A protein surface crowded with charged side chains is hard to grip: each charge is comfortable in water, and a binder that covers it must offer something in return. The site considered here, on a DUF2188 domain-containing protein from Amycolatopsis, mixed acidic and basic residues with a few hydrophobic ones across strands and loops.

The target sequence was: MAEGDVQTFYSERDGKWKNQVEGRKRASSTSDTKAEAQQAGRELAKNRGVTHVVRKKDGEIAETHDYS

The starting binder, an antibody Fv, was: VH: EVQLVESGGGLVQPGGSLRLSCAASGFTIGLFIIDWVRQAPGKGLEWVADVDALLNREIYNQRFKGRFTLSVDRSKNTLYLQMNSLRAEDTAVYYCARKIFSSGQLDYWGQGTLVTVSS VL: DIQMTQSPSSLSASVGDRVTITCKASQDIDEWLAWYQQKPGKAPKLLIYSADLLATGVPSRFSGSGSGTDFTLTISSLQPEDFATYYCQQAYDSLSTFGQGTKVEIK

In silico complex, binder last:
Amino acid sequence: MAEGDVQTFYSERDGKWKNQVEGRKRASSTSDTKAEAQQAGRELAKNRGVTHVVRKKDGEIAETHDYS
Amino acid sequence: EVQLVESGGGLVQPGGSLRLSCAASGFTIGLFIIDWVRQAPGKGLEWVADVDALLNREIYNQRFKGRFTLSVDRSKNTLYLQMNSLRAEDTAVYYCARKIFSSGQLDYWGQGTLVTVSS
Amino acid sequence: DIQMTQSPSSLSASVGDRVTITCKASQDIDEWLAWYQQKPGKAPKLLIYSADLLATGVPSRFSGSGSGTDFTLTISSLQPEDFATYYCQQAYDSLSTFGQGTKVEIK
């Protein structure tokens, strides 16, 4: 995954789905549902021209979409 | 059952090369981040590298100065650590472990494989 | 590099004792910290992640606390099977680092 890619993942610590830009420590957004977080993450990745990665709760990659 | 099994360790002379294997079962190795961690005899744990194979992302501990290279054979569900220009200080047990992306913890570890670098 | 410093390096305690191990980070790592137990001749085993979350199958006598730079692993009532070396790990930086370890010996 290249620097700046967007990851959608579940945080057990916070009980929320999050979007995080690779190379940044804080999430760009949080949501109560996977669907909401995935939609926000997709738009963020499109706007940045990067790859959007969606992970299952166990960390397994479920989907990747390249917007570069 | 999630399992990781390392192999390929052994005795090698300084300046030599060795390729370690990490075979996964119970999950698809290319869809998780996998780490290599080593432990010199009587010493602590030292992070070596990780790979996110589907995304072609590899991060290495810079103290090894490009001597180590990761690769993944998805058809065999196996991660390799190629170690070149080996030195005595590379003597260690080498573990592979699965990393959980969200919190960065290593939830499953292999049993380790011993590499001895000795003249 | 983020340095992780554990205290003490070793300790001796009796069965039933409360044991506290500390880990200090050289910079703020928020709650990106894990604890591992390693018994002689075995691979490390995950105990705690995200500073205070208990890993699956780990006895409730183990607990973690802290955030920022100062973290603690507590064993509320030491058992004979808890003889081991304990390591903290920061997962804040892509270049992950471990503490030097704390060896717990049972008297």

All structures and effects on binding were computed, and none was measured. Binder residues carry the label VH or VL, and all others belong to the target. Numbering runs sequentially along each chain.

Introducing VH Gln105 to Arg, VH Asp107 to Glu and VL Ala55 to Asp increased the predicted affinity. None of the original residues had steadily touched the target, and among their replacements only VH Arg105 did, forming a salt bridge with target Glu12. That glutamate also exchanged a hydrogen bond with VL Tyr49 for one with VH Ser102. The new charge pair was a plausible cause, although it was not tested alone. All three mutations entered the parent sequence, the best design so far and the basis for the next mutant.

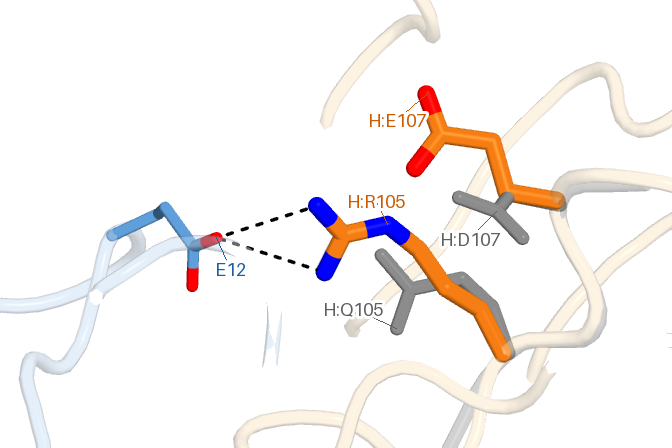
VH Gln105 to Arg and VH Asp107 to Glu with target Glu12, showing old side chains in gray, new ones in orange and the target in blue. In every panel, a dashed line is a polar contact in that particular model; only those that persist from model to model count as bonds in the text.

The VH Arg57 to Tyr mutant looked like a worse binder than the parent sequence in the prediction. Arginine had rested against Met1 and paired with Glu22. Tyrosine touched Met1 and Ala2 and hydrogen-bonded to the Met1 backbone, but this apparently did not make up for the missing positive charge. Arginine stayed.

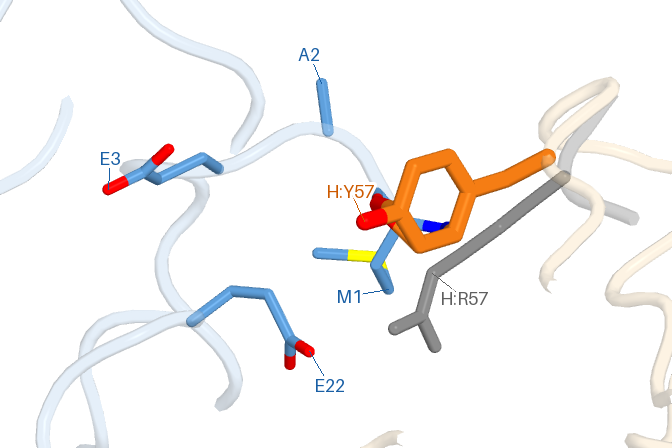
VH Arg57 to Tyr with target Met1, Ala2, Glu3 and Glu22.

The binder bearing VH Asp52 to Glu was predicted to engage the target more tightly than the parent sequence did. Both acids formed a salt bridge with Arg55, but glutamate also lay against Ile61. Its extra methylene probably added nonpolar contact without sacrificing the charge pair, and the mutation was kept.

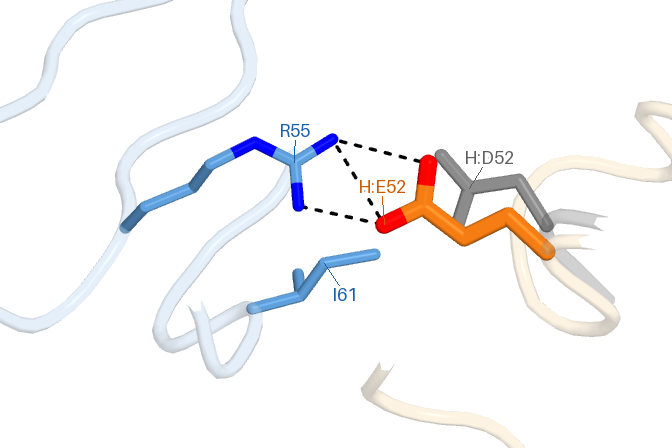
VH Asp52 to Glu with target Arg55 and Ile61.

For the VL Tyr49 to His mutant, the computed affinity held steady. Either ring at this framework position leaned on Glu12, suggesting that the smaller one could do the same job. The parent sequence retained tyrosine.

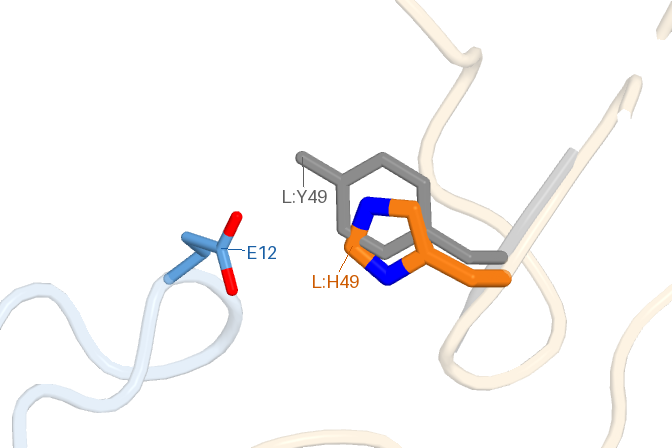
VL Tyr49 to His with target Glu12.

Changing VH Ile100 to His, in CDR-H3, raised the predicted affinity. Isoleucine had simply sat against Asp58. Histidine preserved that contact while hydrogen-bonding to Glu12 and to the backbone of Lys57 and Asp58. A polar ring can satisfy exposed backbone groups as a hydrocarbon cannot, which likely explained the gain. Histidine was carried forward.

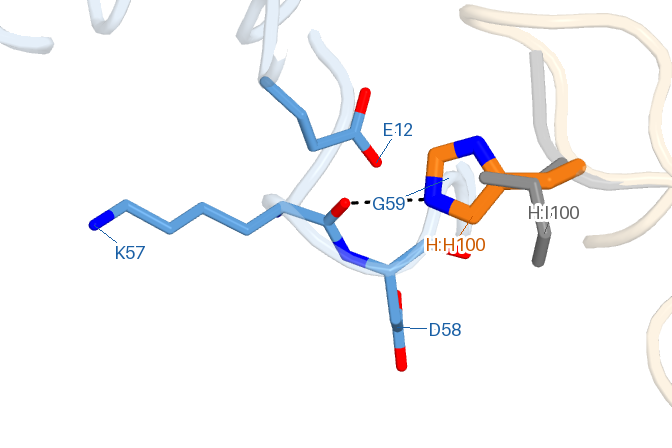
VH Ile100 to His with target Glu12, Lys57, Asp58 and Gly59.

As modelled, the VH Arg57 to Lys mutant looked neither better nor worse than the parent sequence. Arginine only grazed Met1 in this parent, whereas lysine lay against it and formed a salt bridge with Glu22. The added contacts brought no advantage, so a positive charge in this region may have mattered more than a particular pairing. Arginine remained.

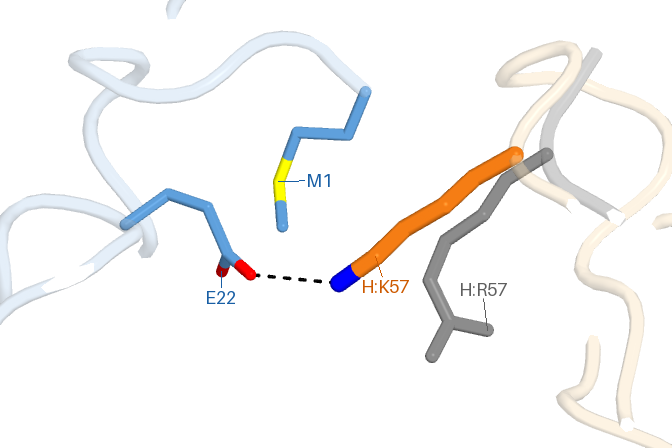
VH Arg57 to Lys with target Met1 and Glu22.

The binder bearing VH Arg98 to Tyr, VL Asp52 to Ser and VL Leu53 to Arg was predicted to hold the target far less tightly. VL Ser52 lost the aspartate's salt bridge to Arg13, and VL Arg53 merely brushed Glu12 where leucine had covered both Glu12 and Arg13. VH Tyr98 turned a marginal contact with Asp58 into a hydrogen bond to its backbone, but VH His100 lost its hydrogen bonds. Removing an acid and adding a base near Arg13 was plausibly costly, though the effects could not be separated. The mutant was discarded.

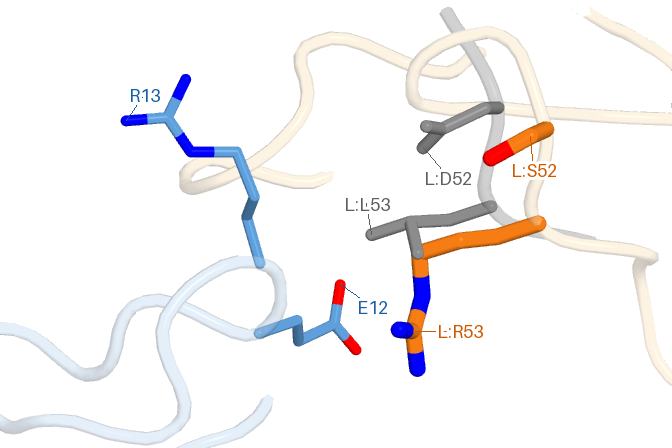
VL Leu53 to Arg and VL Asp52 to Ser with target Glu12 and Arg13.

With VL Tyr92 to Phe, the expected affinity stayed about level. Both rings lay against Lys25, so the hydroxyl seemed dispensable. The parent sequence was unchanged.

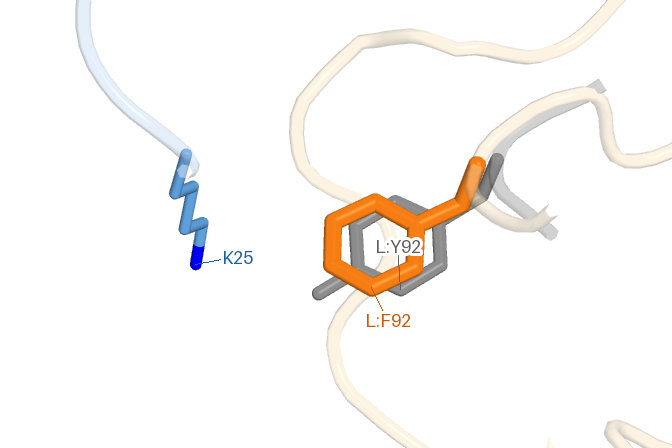
VL Tyr92 to Phe with target Lys25.

Introducing VH Leu55 to Tyr, VH Phe101 to Ser and VH Ser102 to Thr sharply decreased the predicted affinity. In the parent sequence, VH Leu55 had nestled among Met1, Val53 and Ile61, with a backbone hydrogen bond to Met1. VH Phe101 had covered Gln7, Phe9 and Arg55, while VH Ser102 had touched Phe9 and hydrogen-bonded to Glu12. The mutant could not be placed reliably on the target, so its contacts were unknown. Crowding at VH 55 and loss of the ring at VH 101 were possible causes. None of the mutations was kept.

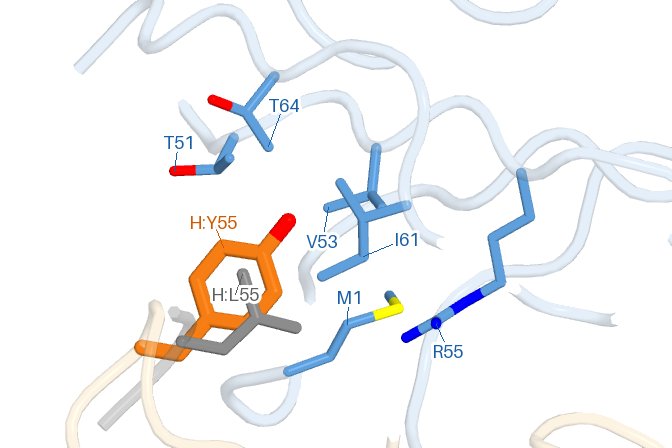
VH Leu55 to Tyr with target Met1, Thr51, Val53, Arg55, Ile61 and Thr64.

The VL Tyr49 to Gly mutant was modelled as a worse binder than the parent sequence. Glycine gave up the contact with Glu12. In addition, VH His100 and VH Ser102 lost their hydrogen bonds to Glu12, and VH His100 lost its bond to the Asp58 backbone. Since histidine had been tolerated here, a ring may have supported the neighbouring polar network. Tyrosine was retained.

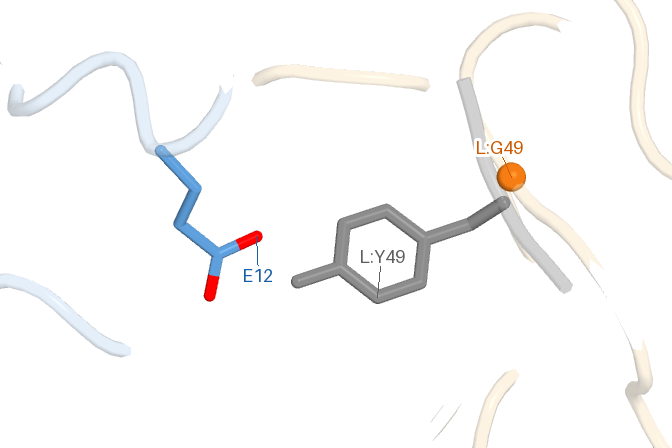
VL Tyr49 to Gly with target Glu12.

The binder carrying VH Ser102 to Ala and VL Glu31 to Tyr was predicted to engage the target more tightly. VH Ala102 still touched Phe9, but neither it nor VH His100 now hydrogen-bonded to Glu12. VL Tyr31 lay against Arg13 without the glutamate's salt bridge. These polar losses did not explain the gain. An aromatic face can suit arginine, but neither mutation was tested alone. Both joined the parent sequence.

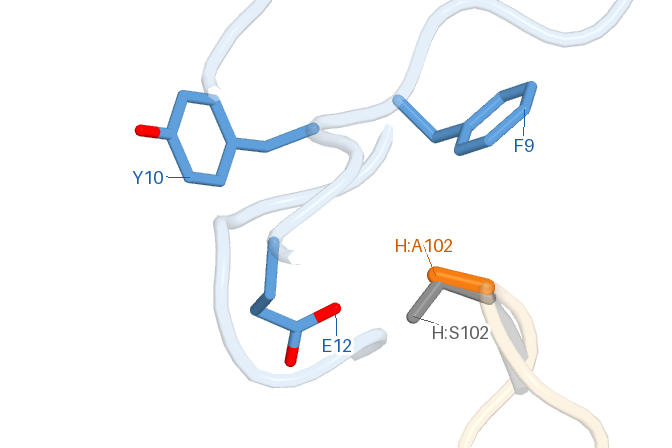
VH Ser102 to Ala with target Phe9, Tyr10 and Glu12.

When VL Tyr92 to Phe was tried in this new parent, the computed affinity held steady. Both residues rested on Lys25 and made a backbone hydrogen bond to it, neither of which required a hydroxyl. Tyrosine stayed.

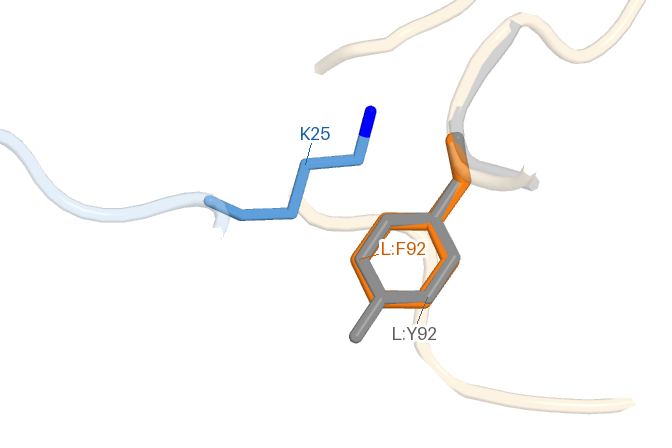
VL Tyr92 to Phe in the updated parent sequence, with target Lys25.

Introducing VH Phe32 to Leu, VH Arg57 to Pro and VL Tyr31 to Arg greatly lowered the predicted affinity. The phenylalanine had spanned Asp58, Gly59 and Glu60, VH Arg57 had paired with Glu22, and the tyrosine had lain against Arg13. No trustworthy arrangement emerged for the mutant complex. A lost flat surface, a proline-constrained loop or repulsion from Arg13 could each have contributed, and the mutant was dropped.

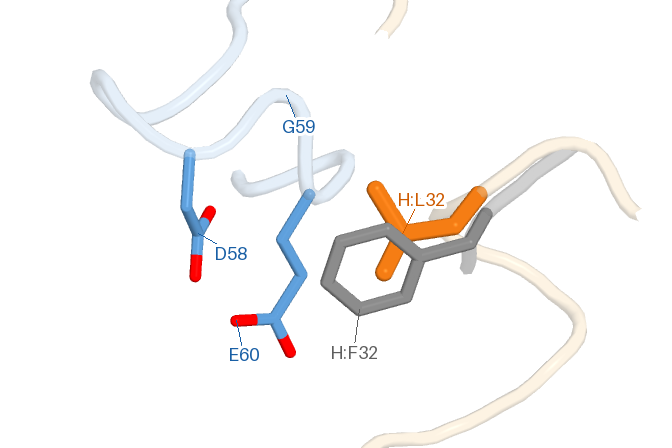
VH Phe32 to Leu, laid onto the parent's pose, with target Asp58, Gly59 and Glu60.

The mutant combining VH Leu31 to Ile, VL Tyr31 to Phe and VL Leu53 to Gly looked like a weaker binder in the prediction. VH Ile31 kept the contact with Glu60 and the backbone hydrogen bond to Ile61, but no longer packed against Ile61. VL Phe31 still met Arg13, whereas VL Gly53 lost both Glu12 and Arg13. Reduced packing at either site probably accounted for the decline, and the parent sequence stood.

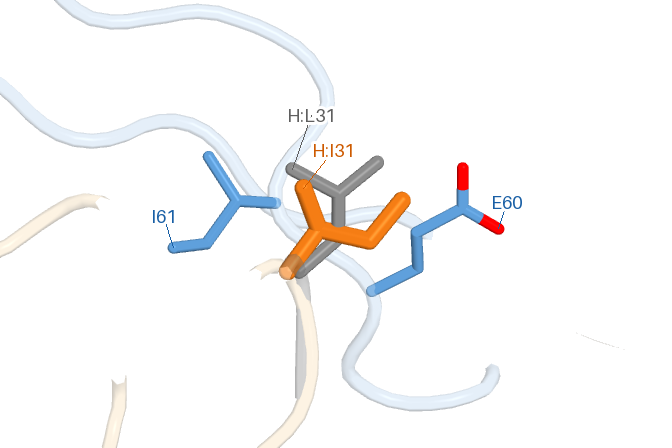
VH Leu31 to Ile with target Glu60 and Ile61.

The binder bearing VL Tyr31 to His and VL Tyr49 to Phe was expected to engage the target about as tightly as the parent sequence did. Histidine kept the contact with Arg13 and added a hydrogen bond, while phenylalanine took tyrosine's place against Glu12. Other rings thus seemed acceptable, but the pair was not adopted.

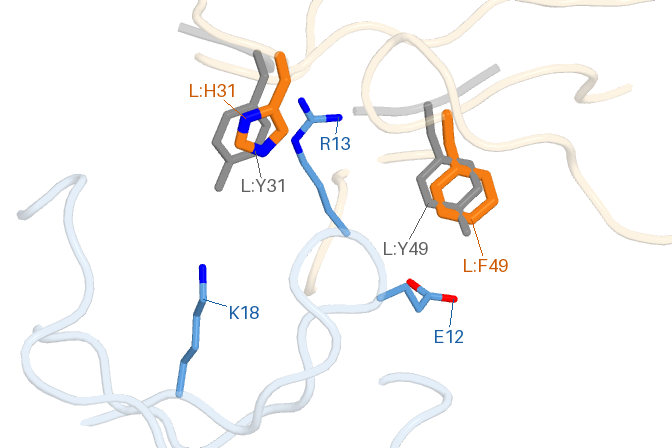
VL Tyr31 to His and VL Tyr49 to Phe with target Glu12, Arg13 and Lys18.

The best design overall carried VH Glu52, VH His100, VH Ala102, VH Arg105, VH Glu107, VL Tyr31 and VL Asp55. It had a confidently modelled interface and was predicted to bind far better than the starting Fv.

Its sequence was: VH: EVQLVESGGGLVQPGGSLRLSCAASGFTIGLFIIDWVRQAPGKGLEWVADVEALLNREIYNQRFKGRFTLSVDRSKNTLYLQMNSLRAEDTAVYYCARKHFASGRLEYWGQGTLVTVSS VL: DIQMTQSPSSLSASVGDRVTITCKASQDIDYWLAWYQQKPGKAPKLLIYSADLLDTGVPSRFSGSGSGTDFTLTISSLQPEDFATYYCQQAYDSLSTFGQGTKVEIK

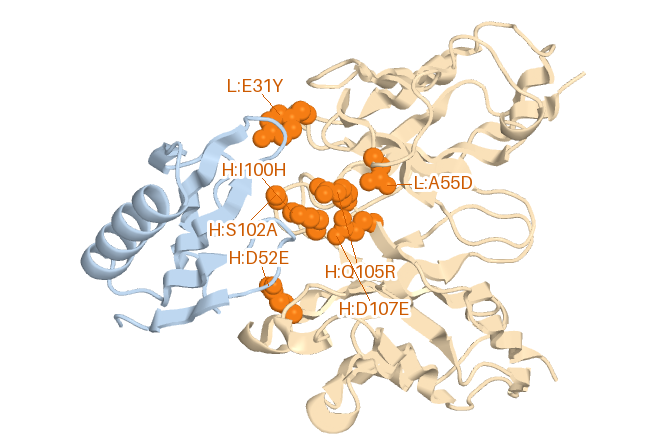
The final complex, with the target in pale blue, the binder in pale orange and side chains that differ from the start as orange spheres.

Taken together, the predictions favored matched charges surrounded by close packing. They preferred glutamate at VH 52 for Arg55 and Ile61, histidine at VH 100 for the backbone of Lys57 and Asp58, and arginine or lysine at VH 57 near Glu22. Support for VH Arg105 opposite Glu12 and VL Asp52 opposite Arg13 came only from combined mutations. The same caution applied to the packing residues: VH Leu31 and VH Leu55 around Ile61, VH Phe32 across Asp58 to Glu60, VH Phe101 and a small VH 102 against Phe9, and VL Leu53 and a ring at VL 31 beside Arg13. Alternative rings were tolerated at VL 49 and VL 92. The predictions argued against cutting packing side chains down to glycine and, less directly, against placing positive charge near Arg13 or giving up the VH phenylalanines. An added hydrogen bond or salt bridge alone did not assure a predicted gain.